Tuning a nanobody against a Puia dinghuensis protein

The target is the T9SS C-terminal target domain-containing protein of Puia dinghuensis.

Target sequence: MVTVYPNPFYNTISVSAAETFTHLILTSEQGVALWAKEYPGGITNTQIPVSGLPQGLYYLTIDGVTFKLLKN

Starting nanobody, numbered sequentially along the chain: QVQLVESGGGLVQTGDSLRLSCAASGRTSSIAAMGWFRQAPGKERELVAAIFLRIGSTYYADFAKGRFTISRDNAKNMLYLRMSSLKPEDTAVYYCAAGRDGGIINPLSDYDYWGQGTQVTVSS

The two are predicted to dock like this:
Amino acid sequence: MVTVYPNPFYNTISVSAAETFTHLILTSEQGVALWAKEYPGGITNTQIPVSGLPQGLYYLTIDGVTFKLLKN
Amino acid sequence: QVQLVESGGGLVQTGDSLRLSCAASGRTSSIAAMGWFRQAPGKERELVAAIFLRIGSTYYADFAKGRFTISRDNAKNMLYLRMSSLKPEDTAVYYCAAGRDGGIINPLSDYDYWGQGTQVTVSS
Repeated sequence: MVTVYPNPFYNTISVSAAETFTHLILTSEQGVALWAKEYPGGITNTQIPVSGLPQGLYYLTIDGVTFKLLKN
Repeated sequence: QVQLVESGGGLVQTGDSLRLSCAASGRTSSIAAMGWFRQAPGKERELVAAIFLRIGSTYYADFAKGRFTISRDNAKNMLYLRMSSLKPEDTAVYYCAAGRDGGIINPLSDYDYWGQGTQVTVSS
């Protein structure tokens, strides 16, 4: 189980999971890649700094699973 | 530890093309993105172009769109910037960068490793 919070988000997106994940990609509503992170050994908790993003919809993909998020 | 070495800079005339190269070595397995930055005298370093390594997506600053192309040779660990239709305003030191937190949101803080830079000078 992967939890992505808060939604809506402001300056930070938090990710918490029971099992490890390795690949994160944040994309715009139009599919443009904005940020990525790699954890080759896996991790269960991380934070994504997103304060520079304008308001709108974004997609966070974690190991192929996509979450729709709203930036306020 | 990742080491980045740029090459290909020089003096060119307005309208010319130039290709910059960046050789990456060391522990590259955790690198999420690579990019080219530039810094003109008296100005802040700015992102020119980036490439997200796992998915191959690219980003270009507005001034670079249509004139510059970022590309990568995975087998050789090389990053390239092909610059065409060069203008005097493109005169700067160009830096190769790589980041474990790769992105365009906070580009100066998203990149962990930097080359020494290569000078590009475009004359009238």

However plausible they seem, the structures and binding effects described here are computed, not measured.

Trial 1. What does Phe52→Trp/Pro107→Ala, in CDR2 and CDR3, do to the starting nanobody?

Prediction: The modelled interface improves, and this variant becomes the parent, the design that further substitutions build on. Trp52 keeps the phenylalanine's contacts with target Ala33 through Ala36 and adds a hydrogen bond to the Ala33 backbone, which a phenyl ring cannot make. Position 107 makes no lasting contact either way. The nanobody also shifts: its Ser30 and Ala32 lose their contacts, while Arg54 settles against target Glu38 and Tyr59 against target Val32 and Leu34. Tryptophan is the likelier contributor, but neither substitution is tested alone.

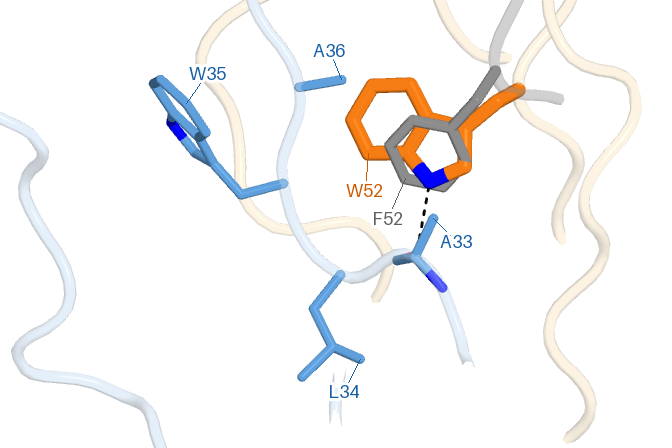
Phe52→Trp is shown with the old side chain gray, the new one orange and target Ala33 through Ala36 blue. Throughout, dashed lines are the polar contacts of just the one model drawn; only those that persist from model to model count as bonds in the text.

Trial 2. How does Ile105→Phe in CDR3 fare?

Prediction: It is expected to reduce affinity sharply. In the parent, Ile105 rests against target Leu34, and their backbones share a hydrogen bond. The variant cannot be placed reliably on the target, perhaps because the larger ring disturbs this close pairing.

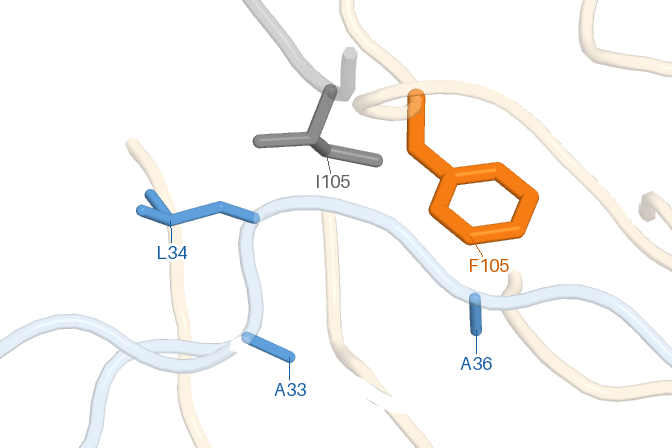
Ile105→Phe is shown beside target Ala33, Leu34 and Ala36.

Trial 3. What follows from Thr58→Ala in CDR2?

Prediction: Predicted affinity is higher, and Ala58 is carried forward. Both residues only graze target Val32, but neighbouring binder Ser57 gains a hydrogen bond to the target Ala33 backbone. The smaller side chain may help indirectly, by letting the loop settle.

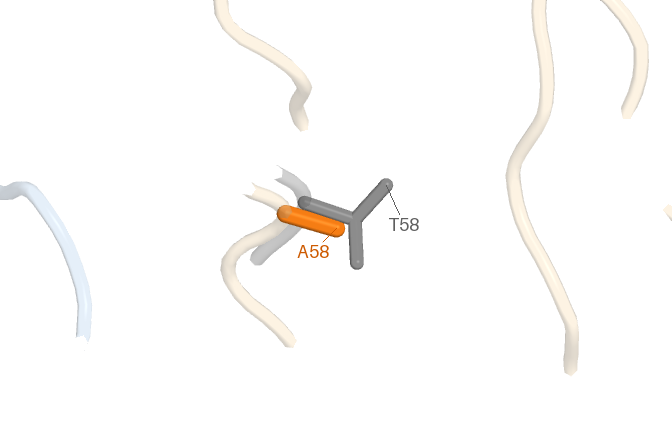
Thr58→Ala is shown with no target residue near enough to draw.

Trial 4. What is the effect of Trp52→Val/Arg54→Lys/Ala58→Gly, all in CDR2?

Prediction: Predicted binding is greatly reduced, and no dependable complex emerges. Valine is probably too small to replace Trp52 along target Ala33 through Ala36, and its side chain cannot hydrogen-bond. Lysine keeps the charge but alters the geometry behind Arg54's salt bridge to target Glu38, and glycine may loosen the loop. Their separate effects are unknown.

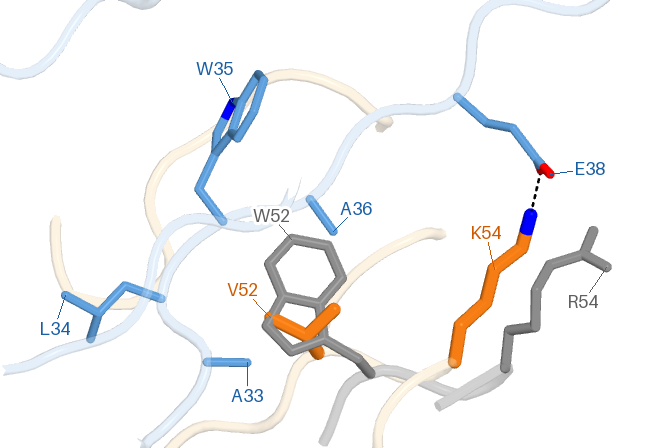
Trp52→Val/Arg54→Lys is shown with target Ala33 through Ala36 and Glu38.

Trial 5. What does Ile104→Leu in CDR3 do?

Prediction: Predicted binding is essentially unchanged, so the parent stays. Leucine keeps isoleucine's contacts with target Trp35 and Leu53 and also reaches Val50 and Gly52, while binder Arg54 loses its packing against target Glu38. Either hydrophobic isomer seems to suit this patch.

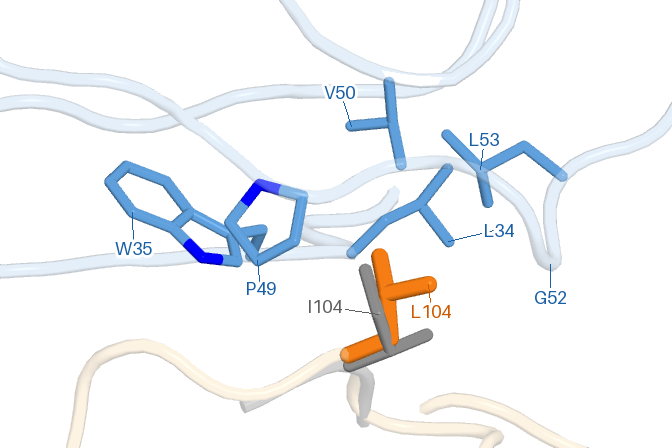
Ile104→Leu is shown among target residues including Trp35, Val50, Gly52 and Leu53.

Trial 6. How does the design respond to Asp101→Gly/Ile104→Thr in CDR3?

Prediction: The pair is predicted to weaken binding severely, leaving the binding mode uncertain. The parent's Asp101 forms a salt bridge with target Lys37 and a hydrogen bond to the target Glu38 backbone. Glycine removes that carboxylate, while threonine would put a polar group by target Trp35 and Leu53. Either could be costly.

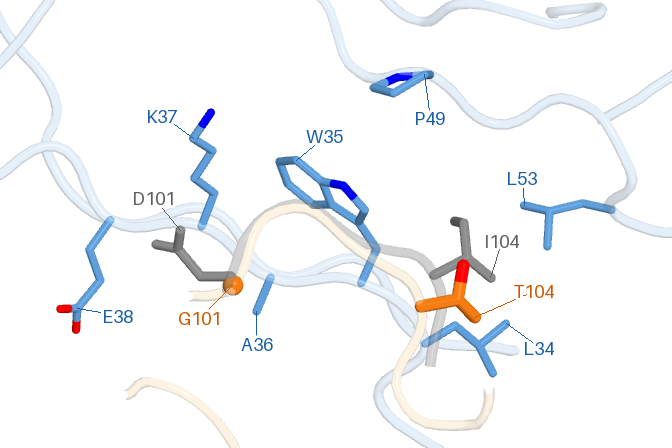
Asp101→Gly/Ile104→Thr is shown with target Leu34 through Glu38, Pro49 and Leu53.

Trial 7. What happens with Ser109→Glu in CDR3?

Prediction: Predicted affinity stays about level, and the parent is kept. Neither residue holds a steady contact with the target, so the added charge probably has no partner.

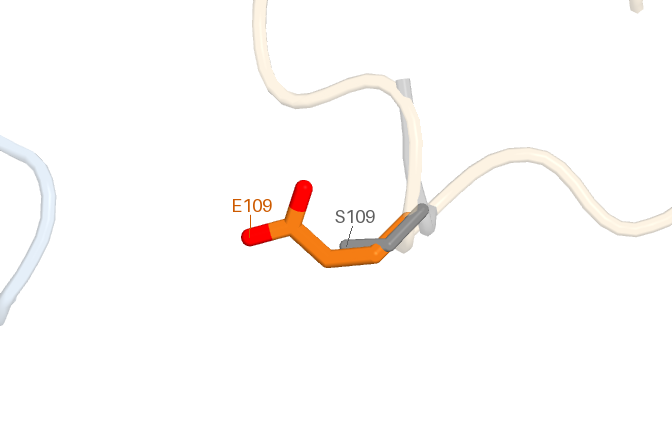
Ser109→Glu is shown with no target residue in drawing range.

Trial 8. What comes of Tyr59→Phe/Gly102→Asn, in CDR2 and CDR3?

Prediction: Predicted affinity is far lower, with no trustworthy placement of the nanobody. In the parent, Tyr59 lies against target Val32 and Leu34, and the Gly102 backbone hydrogen-bonds to target Trp35 and Ala36. So close an approach may leave no room for asparagine, although losing the tyrosine hydroxyl could also matter.

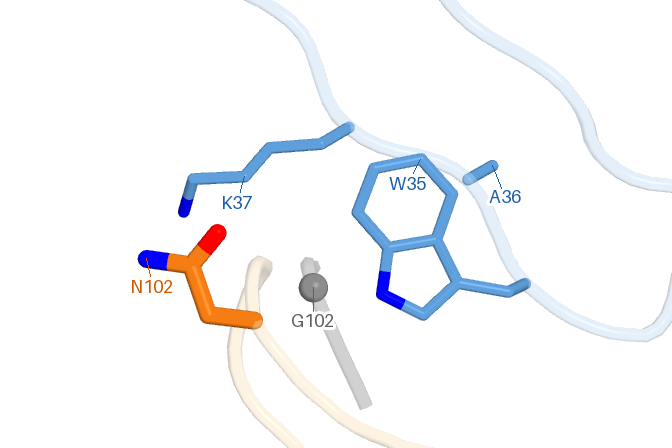
Gly102→Asn is overlaid on the parent's pose beside target Trp35, Ala36 and Lys37.

Trial 9. How does Ile104→Leu/Asn106→Phe/Leu108→Lys in CDR3 compare with the parent?

Prediction: It is expected to enhance affinity greatly, and it becomes the new parent. Asn106 has no stable contact, whereas Phe106 lies against target Gly52 and Leu53. Leu104 touches both of these and target Trp35. Position 108 remains unengaged, and binder Arg54 loses packing against target Glu38 but keeps the salt bridge. Since Ile104→Leu alone changes little, the ring covering nonpolar surface is the likeliest explanation, though it is not isolated.

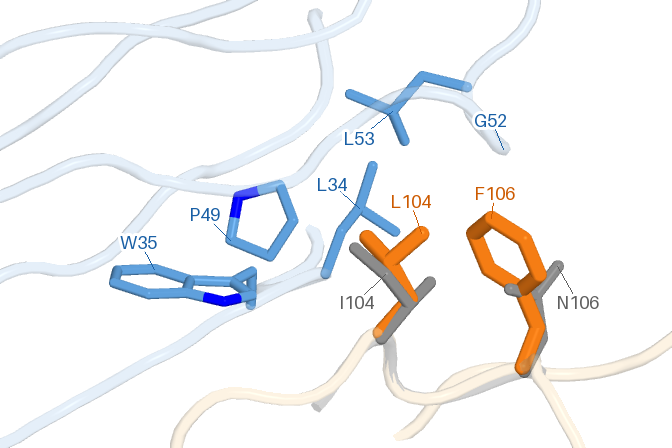
Ile104→Leu/Asn106→Phe is shown with target Leu34, Trp35, Pro49, Gly52 and Leu53.

Trial 10. What does Arg54→Tyr/Leu104→Ile, in CDR2 and CDR3, bring about?

Prediction: Predicted binding falls steeply, and the complex cannot be modelled with confidence. Uncharged tyrosine cannot replace the salt bridge to target Glu38. Isoleucine at 104 serves earlier parents, so suspicion falls on Tyr54, although leucine's fit against target Trp35, Gly52 and Leu53 may matter more with binder Phe106 present.

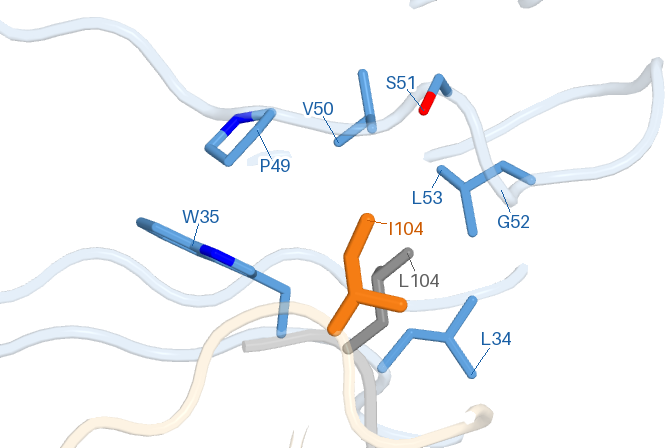
Leu104→Ile is laid onto the parent's pose near target Leu34, Trp35 and Pro49 through Leu53.

Trial 11. What about Ser57→Tyr/Tyr59→Lys/Gly102→Met, across CDR2 and CDR3?

Prediction: These substitutions are predicted to weaken binding greatly, and no clear binding mode remains. They could disrupt Ser57's hydrogen bond to target Ala33, put a charge against target Val32 and Leu34, and crowd the backbone pairing with target Ala36. No single one can be blamed.

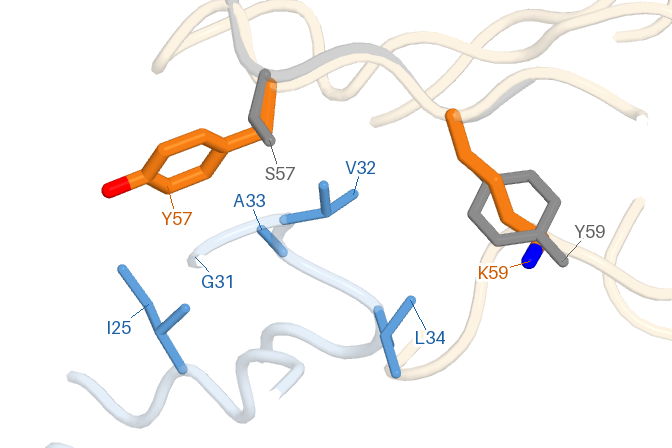
Ser57→Tyr/Tyr59→Lys is overlaid on the parent's pose with target Ile25 and Gly31 through Leu34.

Trial 12. How does Asp101→Val in CDR3 fare?

Prediction: The modelled interface deteriorates severely. Valine still touches target Lys37 but loses the salt bridge and the hydrogen bond to the target Glu38 backbone. Binder Gly102 also loses its backbone bond to target Ala36. This single substitution suggests that the carboxylate both grips the target and holds the adjoining loop in place.

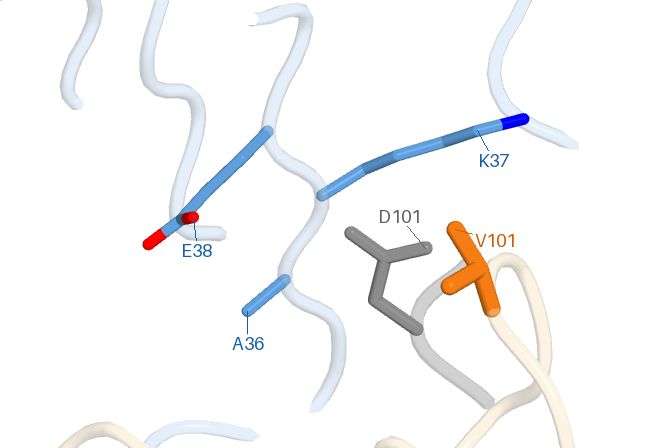
Asp101→Val is shown beside target Ala36, Lys37 and Glu38.

Trial 13. What results from Ala58→Met/Ile105→Phe, in CDR2 and CDR3?

Prediction: Expected affinity is much lower, and the nanobody's position is unresolved. Ala58 only brushes target Val32, whereas Ile105 pairs with target Leu34. Phe105 alone causes a large predicted loss in trial 2, so it may suffice here too, leaving methionine's effect unknown.

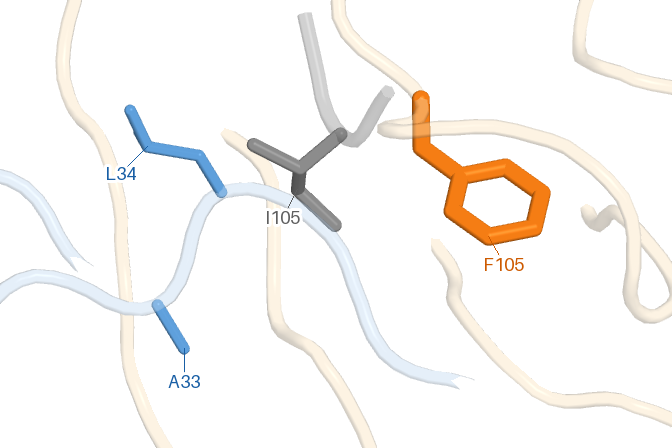
Ile105→Phe is laid onto the parent's pose beside target Ala33 and Leu34.

Trial 14. What is the effect of Ser57→Gln/Ala58→Glu/Gly103→Arg, in CDR2 and CDR3?

Prediction: Predicted binding is sharply reduced, without a reliable structure to inspect. In the parent, Ser57 bonds to the target Ala33 backbone, Ala58 skims target Val32, and Gly103 skims target Leu34 through Ala36. Longer side chains may not fit, but the contacts do not show which is responsible.

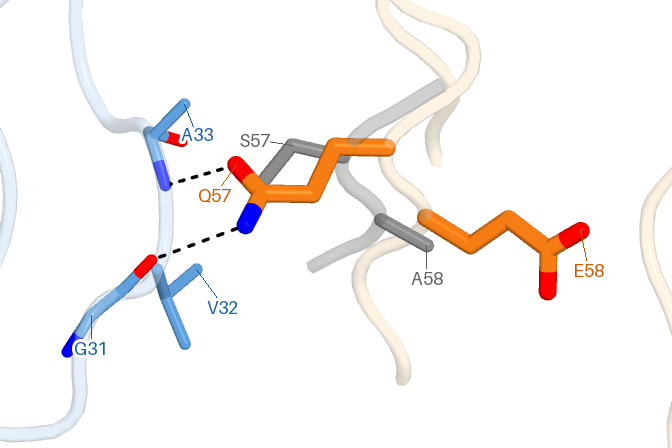
Ser57→Gln/Ala58→Glu is shown with target Gly31, Val32 and Ala33.

Trial 15. How does the design respond to Trp52→Leu/Asp101→Asn/Ile105→Leu, in CDR2 and CDR3?

Prediction: The combination is expected to reduce affinity greatly, and it yields no convincing complex. Leu52 lacks the indole that bonds to target Ala33, Asn101 lacks the charge that pairs with target Lys37, and Leu105 would present a different shape to target Leu34. Any of these may contribute.

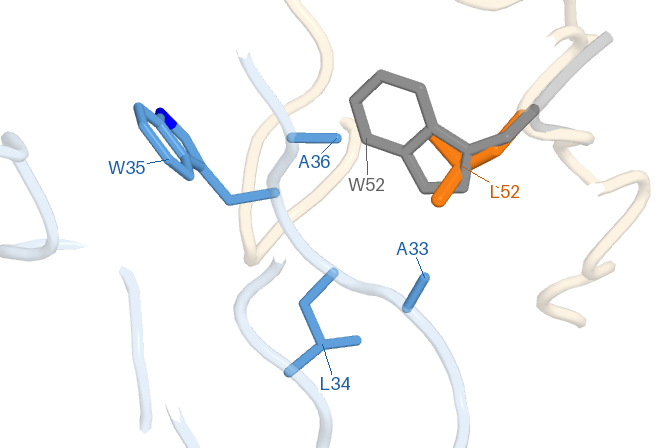
Trp52→Leu is overlaid on the parent's pose with target Ala33 through Ala36.

Trial 16. What does Ser109→Glu do in the current parent's CDR3?

Prediction: Predicted binding is about the same, and serine stays. As in trial 7, neither side chain engages the target consistently.

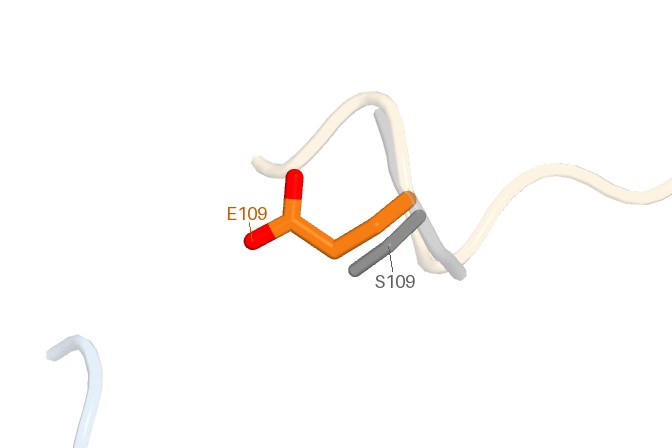
Ser109→Glu is shown with no target residue close enough to appear.

The best design comes from trial 9 and carries Phe52→Trp/Thr58→Ala/Ile104→Leu/Asn106→Phe/Pro107→Ala/Leu108→Lys. Its predicted affinity is far higher than the starting nanobody's, and its interface is modelled with confidence.

Final sequence: QVQLVESGGGLVQTGDSLRLSCAASGRTSSIAAMGWFRQAPGKERELVAAIWLRIGSAYYADFAKGRFTISRDNAKNMLYLRMSSLKPEDTAVYYCAAGRDGGLIFAKSDYDYWGQGTQVTVSS

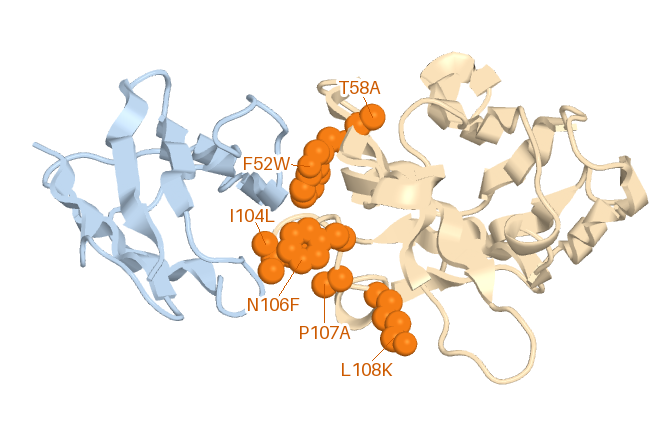
The final complex shows the target in pale blue and the binder in pale orange, with side chains that differ from the start as orange spheres.

The predictions favor a binder whose CDR3 pairs its backbone with the target strand from Leu34 to Ala36, using glycine at 102 and isoleucine at 105. Beside this pairing they favor complementary charges, with binder Asp101 facing target Lys37 and binder Arg54 facing target Glu38. Leucine or isoleucine at 104 suits target Trp35 and Leu53, and an aromatic ring at 106 appears to extend that hydrophobic cover. In CDR2, the favored design lays Trp52 along target Ala33 through Ala36, bonds Ser57 to target Ala33, rests Tyr59 on target Val32 and Leu34, and keeps a small alanine at 58.

The clearest things to avoid are phenylalanine at 105 and trading the carboxylate at 101 for a hydrophobic group. Less certainly, since the evidence comes from combined substitutions, the predictions disfavor shrinking Trp52, removing the charge at 54, making 104 polar, and adding bulk at 57, 102 or 103.